Mutating a minibinder against a DUF3990 domain-containing protein

The target is a DUF3990 domain-containing protein, and the sequence used here may represent just one of its domains. The binding site spans helices and loops, with nonpolar side chains set among many charged ones.

Target sequence: MKKILYHGSEFLIEKPEFGKGARHNDYGRGFYCTENIELAREWACAKQKNGYVNIYELDMEGLKVLNLNDSKYHILNWLAILADNRTYWQNGSIAEEAKKYIKEHFLIDITPYDIIVGYRADDSYFSFAQDFVSGVISLEKLSEAMRLGKLGEQIVLKSPKAFETIYFQNYENVDAEIYYIKKAEREREARREYRRRKKESADIHELFMLDIMREGMENGDTRLFR

Starting minibinder, 92 residues: SNAGLKLLKSAISVERDGDKLTGKVAWEMLENGKLRKLETEVTENVEDAEAQLVRVLDLVKRFVGVDTPQQRADAKAVSDEVTAKWEAALAQ

Computed backbone of the complex, before any changes:
């Protein structure tokens, strides 16, 4: 199976290289793509200057894929990978204990996989993950925040094998005067909706990080699938 | 059930720095007889302070518990202080 992938960047990247990129991205070092060209256009202009959408074809045949949006996973599986890779978290003993618990109980070993598929945690949505880890929002509120982002799925090339099967097809110049504004508007709208929902007191049955730790919840607990 | 939770001490502060509001709640409690000293810190834009307050109040109930009369009294006392401090910071 072949997929068309987009990568928004300030650079034209004809040959993505294994081993390049930041180690502390959502799913670690890798080449981060989307199937949504509109999101790639926004990503291209993140620094308020014109950029590129790089266009590739990926041959998926023989690649092992971890899809974190599959129904057999819950959001704490995603959060565990995030906690293992992102470096800036809110302070506090609750947040430190929560990160340890999440990584110990919910982390998926990603090393066997060539491709990871999952949510993008940009700066606005990372704050929601931080709020949950700090114990101040529920699991339900975190799940709602991630859905409100409308960021779609990231498709991340992780292995040398995956990098051998991606082929540059074309590129598109992107006007920051259009797409930086569109990015800002989408982020503002998502933040407005989350802010509205945060004003609602939590239902008595909603799960907070403290509840999860105190009950010793394990990866298979059906209450985690929200 | 959180019947084994007992609050020993709490300290609550809210500081405003321009458009940012930082709330800090520190507490010392027994969890089934074991001493725990815990701290959470939340920073938000002032325009989001009402939502921040709701979140902190939910945390107080979860942290202190509400299963026993003593827990409910402690949760109420901490919640009242949190509310007062957030409201004072918002009025600045």
């Amino acid at each position: 199976m072949k997929k068309i992938l987009y990568h928004g960047s300030e650079f034209l990247i004809e040959k993505p290289e294994f081993g390049k990129g930041a180690r502390h991205n959502d799913y670690g070092r890798g080449f981060y793509c989307t199937e949504n060209i509109e999101l790639a256009r926004e990503w291209a202009c993140a620094k308020q200057k014109n950029g590129y959408v790089n266009i590739y074809e990926l041959d998926m045949e023989g690649l092992k894929v971890l899809n974190l949006n599959d129904s057999k996973y819950h959001i704490l599986n995603w959060l565990a990978i995030l906690a293992d890779n992102r470096t800036y978290w809110q302070n506090g003993s609750i947040a430190e204990e929560a990160k340890k618990y999440i990584k110990e109980h919910f982390l998926i070993d990603i090393t066997p996989y060539d491709i990871i598929v999952g949510y993008r945690a940009d700066d606005s949505y990372f704050s929601f993950a931080q709020d949950f880890v700090s114990g101040v929002i529920s699991l339900e509120k975190l799940s709602e925040a991630m859905r409100l982002g409308k960021l779609g799925e990231q498709i991340v090339l992780k292995s040398p094998k995956a990098f051998e099967t991606i082929y540059f097809q074309n590129y598109e110049n992107v006007d920051a005067e259009i797409y930086y504004i569109k990015k800002a508007e989408r982020e503002r709208e998502a933040r407005r909706e989350y802010r509205r929902r945060k004003k609602e007191s939590a239902d008595i049955h909603e799960l907070f990080m403290l509840d999860i730790m105190r009950e010793g919840m394990e990866n298979g607990d059906t209450r985690l699938f929200r | 059930s959180n019947a084994g939770l007992k609050l020993l001490k709490s300290a609550i502060s809210v500081e405003r720095d321009g458009d940012k509001l930082t709330g800090k709640v520190a507490w010392e409690m027994l969890e089934n007889g074991k001493l725990r000293k815990l701290e959470t810190e939340v920073t938000e834009n002032v325009e989001d302070a009402e939502a921040q307050l709701v979140r902190v109040l939910d945390l107080v109930k979860r942290f202190v518990g509400v299963d026993t009369p003593q827990q409910r009294a402690d949760a109420k006392a901490v919640s009242d202080e949190v509310t007062a401090k957030w409201e004072a910071a918002l009025a600045q």

All structures here are computed models of the complex, and all outcomes are predictions drawn from them rather than measurements. The binder meets the target mainly through its third strand and first helix. Each variant adds one mutation to the current lead, initially the starting design, and replaces it only by ranking better.

The first variant, R55G in the binder's first helix, ranks far better and becomes the current lead. Arginine forms a salt bridge with target D131 and lies against V136, I137 and K198, but brings its positive charge close to that lysine. Glycine only grazes V136, while binder V54 gains contact with target S201. Relief from crowding and repulsion probably outweighs the lost contacts.

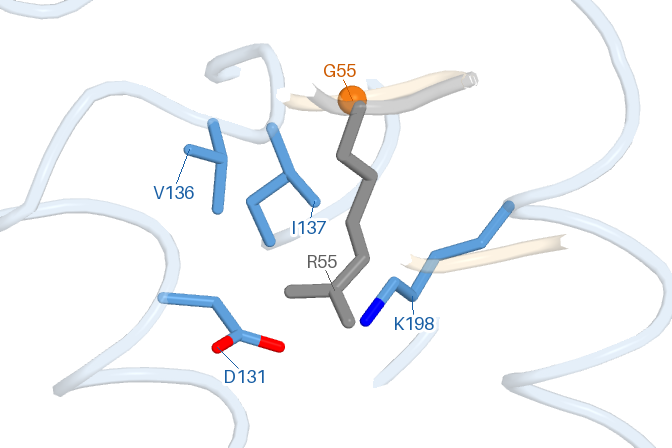
R55G is shown with target D131, V136, I137 and K198, the old side chain in gray, the new residue in orange and the target in blue. The close-ups each come from a single predicted structure, whose polar contacts are dashed; some don't hold up in repeat predictions, and the text doesn't count them.

E31L, in the second strand, is expected to reduce affinity sharply. Glutamate pairs with target R214, whereas leucine finds no lasting partner, and the backbone hydrogen bond from binder F63 to R214 also goes. A nonpolar side chain seems a poor substitute for an acid facing this arginine.

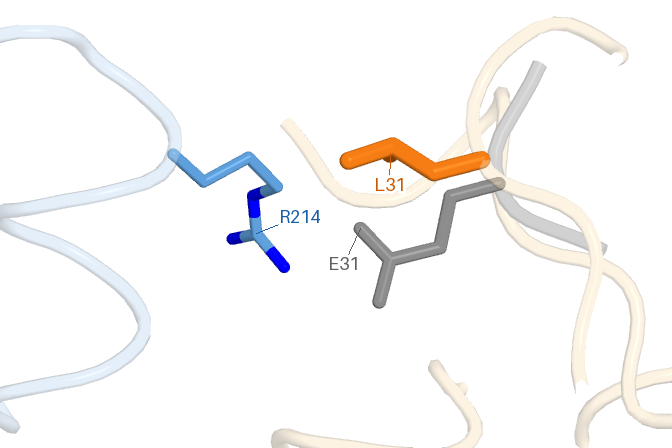
Binder mutation E31L is shown beside target R214.

In the third strand, T40L is predicted to be harmless, though no improvement. Threonine only brushes target I94 and S134 in this lead, while leucine rests against S134 and V136. Binder V42 loses its own contact with V136, so one contact may simply replace another.

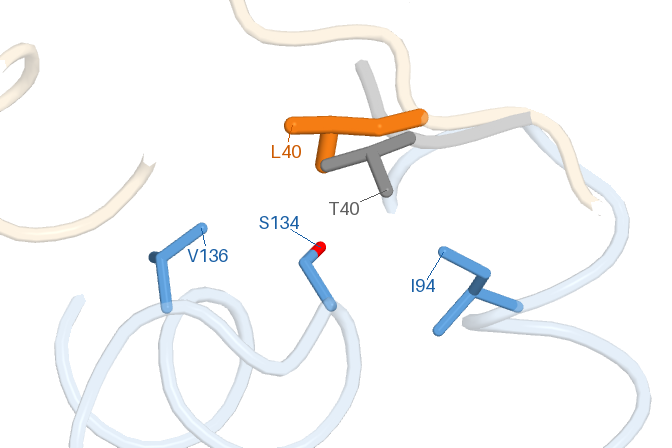
T40L appears with target I94, S134 and V136.

E47L, in the first helix, leaves the ranking about where it was. Both side chains scarcely reach target R195, so little is traded. A new salt bridge between binder E44 and target R191 brings no evident benefit.

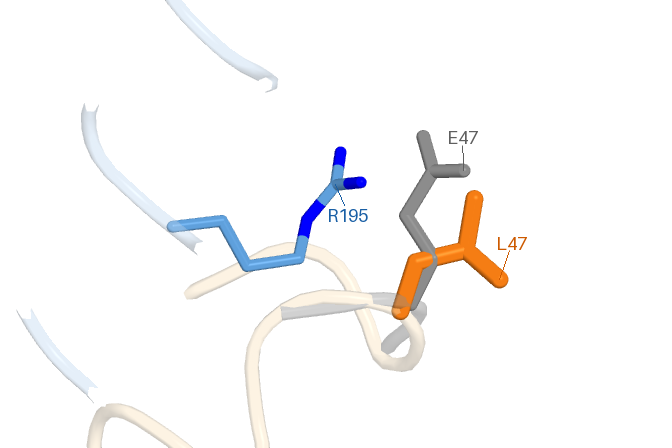
E47L is drawn next to target R195.

The G55Y variant ranks far worse. Tyrosine presses against target V136 and K198, where glycine made almost no contact, but binder A51, V54 and D58 lose their packing with target K198, S201 and F208, respectively. The ring probably props the helix away from the target, gaining local contact at its neighbors' expense.

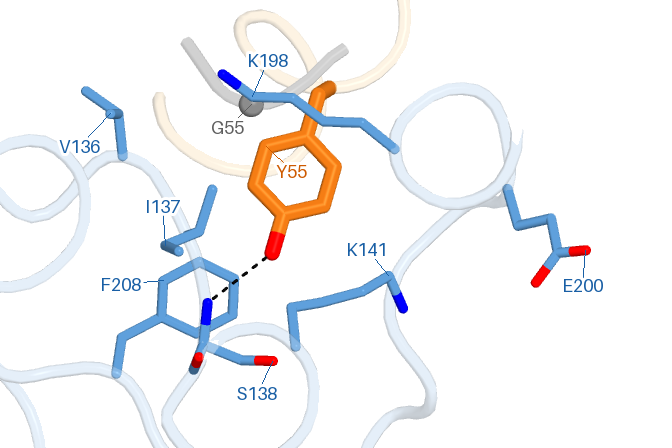
G55Y is shown among target residues including V136, I137, K198 and F208.

One helical turn along, L59F is expected to leave affinity essentially unchanged. Leucine sits against target G135, and phenylalanine reaches I94 and L210 as well. Binder T40 and Q52 also gain contacts, while V42 loses one. The ring appears to fit, but touching more of the target does not by itself improve a design.

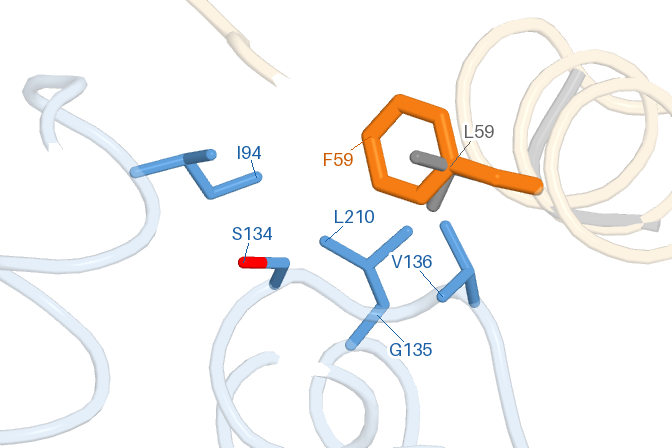
L59F appears with target I94, S134, G135, V136 and L210.

E44L, in the third strand, is predicted to be harmful. It removes a negative charge near target D131, which might seem favorable, but leucine makes no stable contact. Binder V42 loses target V136, while binder E47 and R62 gain contacts with target R191 and D211. These mixed changes do not clearly explain the result.

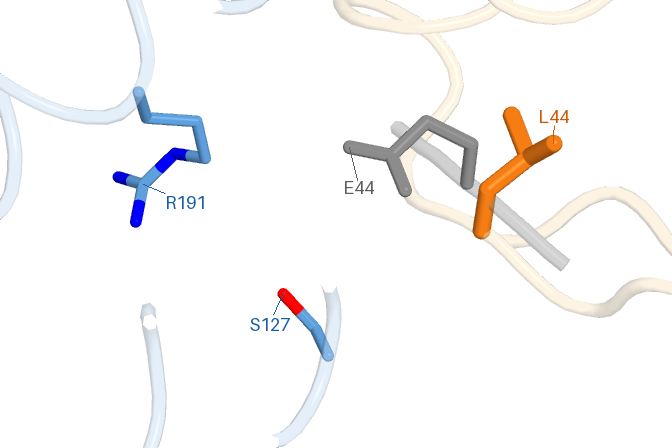
E44L is shown with target S127 and R191.

With E50Y in the first helix, the design ranks about the same. Glutamate's salt bridge to target K199 disappears and tyrosine puts nothing in its place, suggesting that this charge pair contributes little, as is common for salt bridges exposed to water.

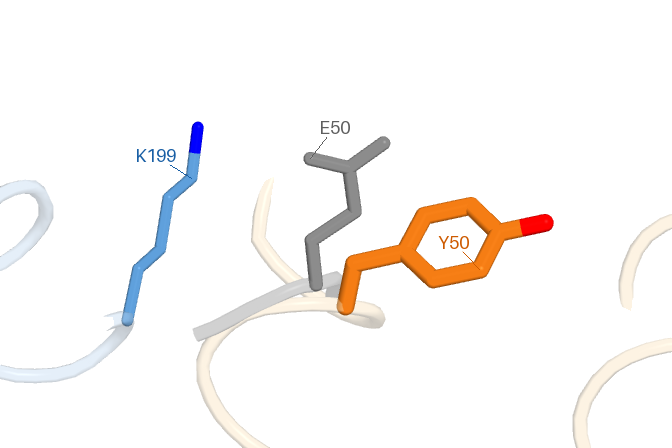
E50Y is drawn beside target K199.

E31S ranks worse than the current lead. Serine, like leucine, gives up the salt bridge to target R214 and holds no other contact. Since both a small polar residue and a larger nonpolar one fall short, the negative charge is probably what matters.

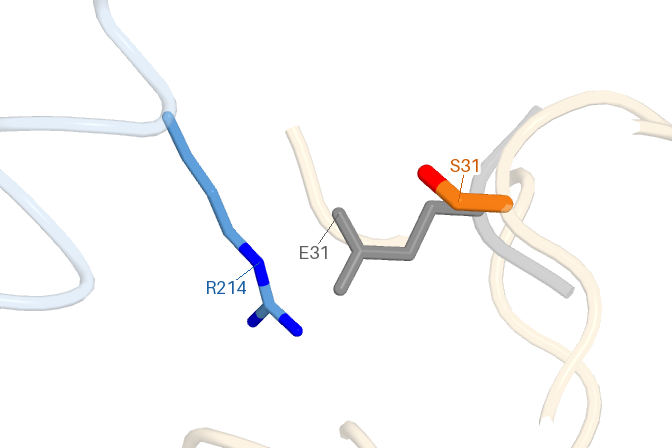
E31S appears next to target R214.

The third-strand mutation T43L is expected to reduce affinity. Old and new side chains alike only skim target Q90. Binder V54 loses contact with target S201, but the local contacts offer no explanation.

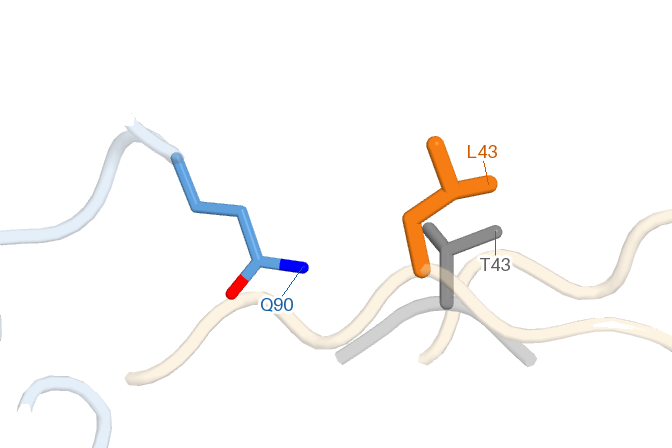
T43L is shown beside target Q90.

R36P, in the same strand, is predicted to be harmful. Arginine forms a salt bridge with target E97, which proline cannot replace. Proline also lacks a backbone amide hydrogen and often distorts strands, which may add to the cost.

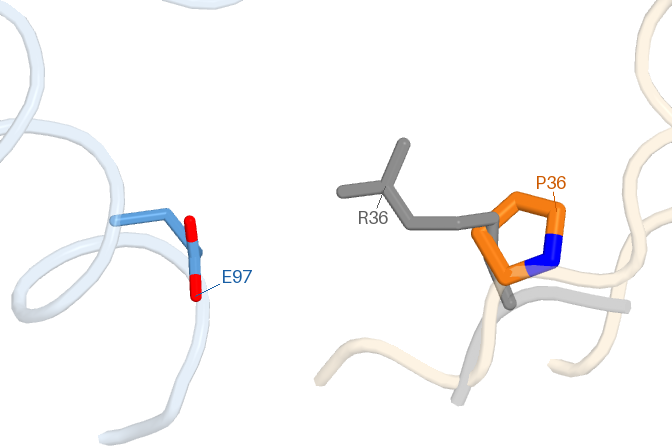
R36P is drawn with target E97.

F63D, in the first helix, ranks worse. Phenylalanine lies against target L210 and hydrogen-bonds through its backbone to R214. Aspartate still touches L210 and forms a salt bridge with R214; elsewhere, binder E41 gains a backbone hydrogen bond to target N91 and binder V54 loses target S201. The new charge pair may not repay the cost of placing an acid against a leucine.

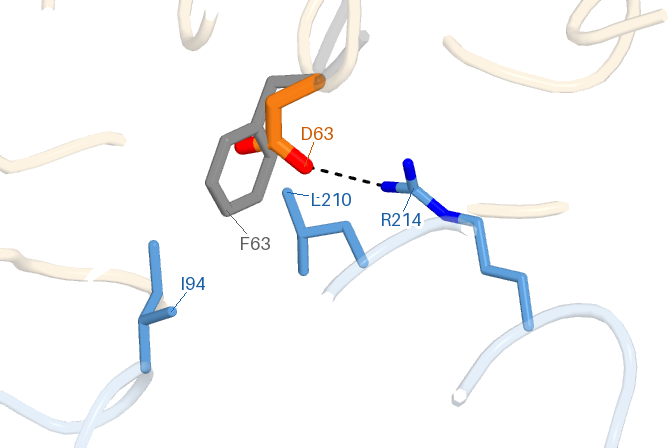
F63D appears with target I94, L210 and R214.

G55L is predicted to be very harmful. Unlike glycine, leucine fits tightly against target V136 and K198. Although binder L59 gains target F208, binder A51 and V54 lose target K198 and K199, and binder E41 loses target N91. Arginine, tyrosine and leucine all trail glycine by a wide margin, which points to size more than charge.

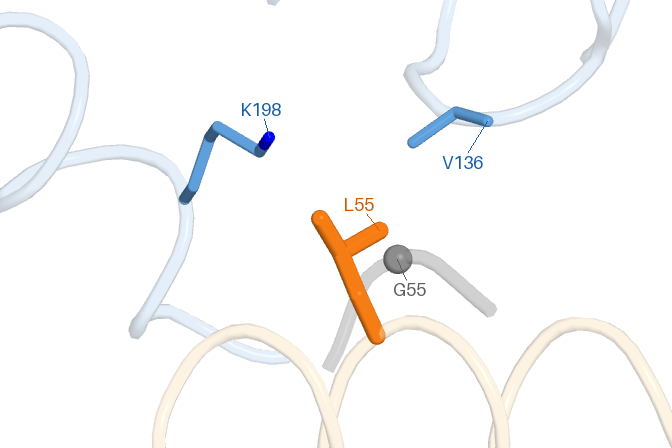
G55L is shown with target V136 and K198.

E39S, in the third strand, is expected to enhance affinity and joins R55G in the current lead. The backbone hydrogen bonds to target S93 and I94 persist, and serine adds a side-chain hydrogen bond to the backbone of S93. Its short reach likely places the hydroxyl well for reinforcing this pairing.

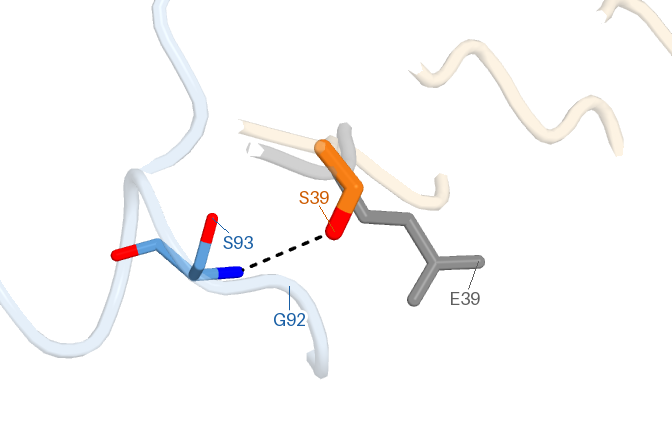
E39S is drawn beside target G92 and S93.

Against this lead, E47Q ranks worse. Glutamate here forms a salt bridge with target R191, whereas neutral glutamine merely brushes R195, and several packing contacts shift elsewhere. E47L was tolerated in a lead that lacked this bridge, so the value of the charge may depend on the surrounding design.

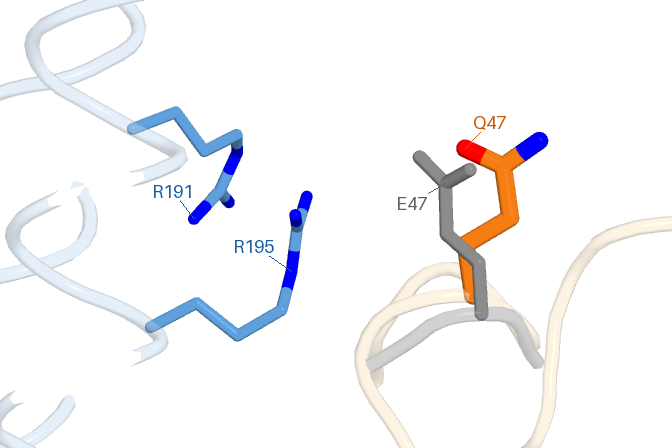
E47Q appears with target R191 and R195.

R36P, now made alongside E39S, is expected to reduce affinity greatly. Again the salt bridge to target E97 vanishes with no replacement. Binder L59 and F63 gain contact with target I94, but binder L38 loses target S93, consistent with a disturbed strand.

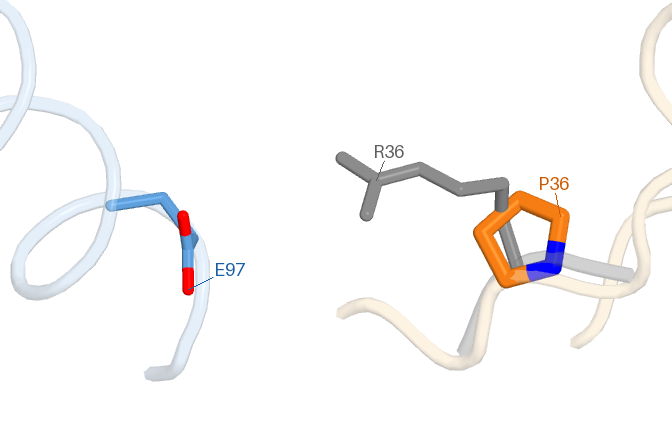
R36P is shown next to target E97.

F63V is predicted to be helpful and is carried into the current lead. In the preceding lead, phenylalanine keeps its backbone hydrogen bond to target R214 but no longer rests on L210. Valine does both. Binder D58 and L59 gain packing with target A202 and I94, though binder E31 and L38 lose some and binder R36 nears the like-charged target R214. Taken with F63D, this suggests that a compact nonpolar side chain suits the position.

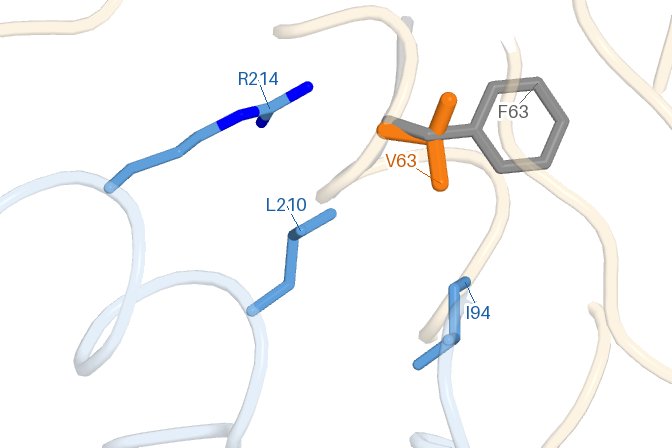
F63V is drawn with target I94, L210 and R214.

V66Y, in a binder loop, ranks level with the current lead and is not kept. Valine hardly reaches target I204 and tyrosine makes no consistent contact, as might be expected at the edge of an interface.

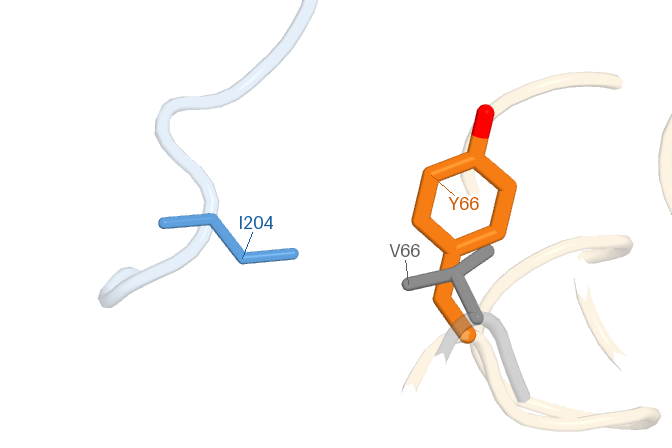
V66Y appears beside target I204.

The best design overall combines R55G, E39S and F63V. It ranks far better than the start, and its interface is predicted with confidence.

Final sequence: SNAGLKLLKSAISVERDGDKLTGKVAWEMLENGKLRKLSTEVTENVEDAEAQLVGVLDLVKRVVGVDTPQQRADAKAVSDEVTAKWEAALAQ

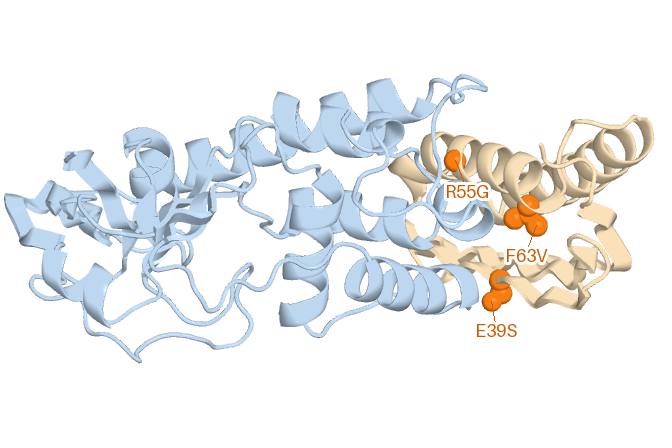
The whole final complex is shown with the target in pale blue, the binder in pale orange and the mutated positions as orange spheres.

For this target, the predictions favor a binder helix that lies close to the surface. Glycine at binder position 55 seems to let A51 and V54 settle against target K198, K199 and S201. Position 59 accepts leucine or phenylalanine near target I94 and G135, and position 63 does best with valine against target L210. Binder D48 pairs with target R195, D58 hydrogen-bonds to target S201 and A202, and R62 engages target D211 and the nearby loop backbone, although no variant tests these three.

On the binder's strands, the predictions favor an acid at 31 for target R214, arginine at 36 for target E97, and serine at 39 to support backbone pairing with target S93 and I94. They also favor keeping binder E47 where it reaches target R191 and, for less clear reasons, T43 and E44 over leucine. They disfavor bulk at 55, loss of the charge at 31, proline at 36 and aspartate at 63, and they give no reward for the larger side chains tried at 40, 50, 59 and 66.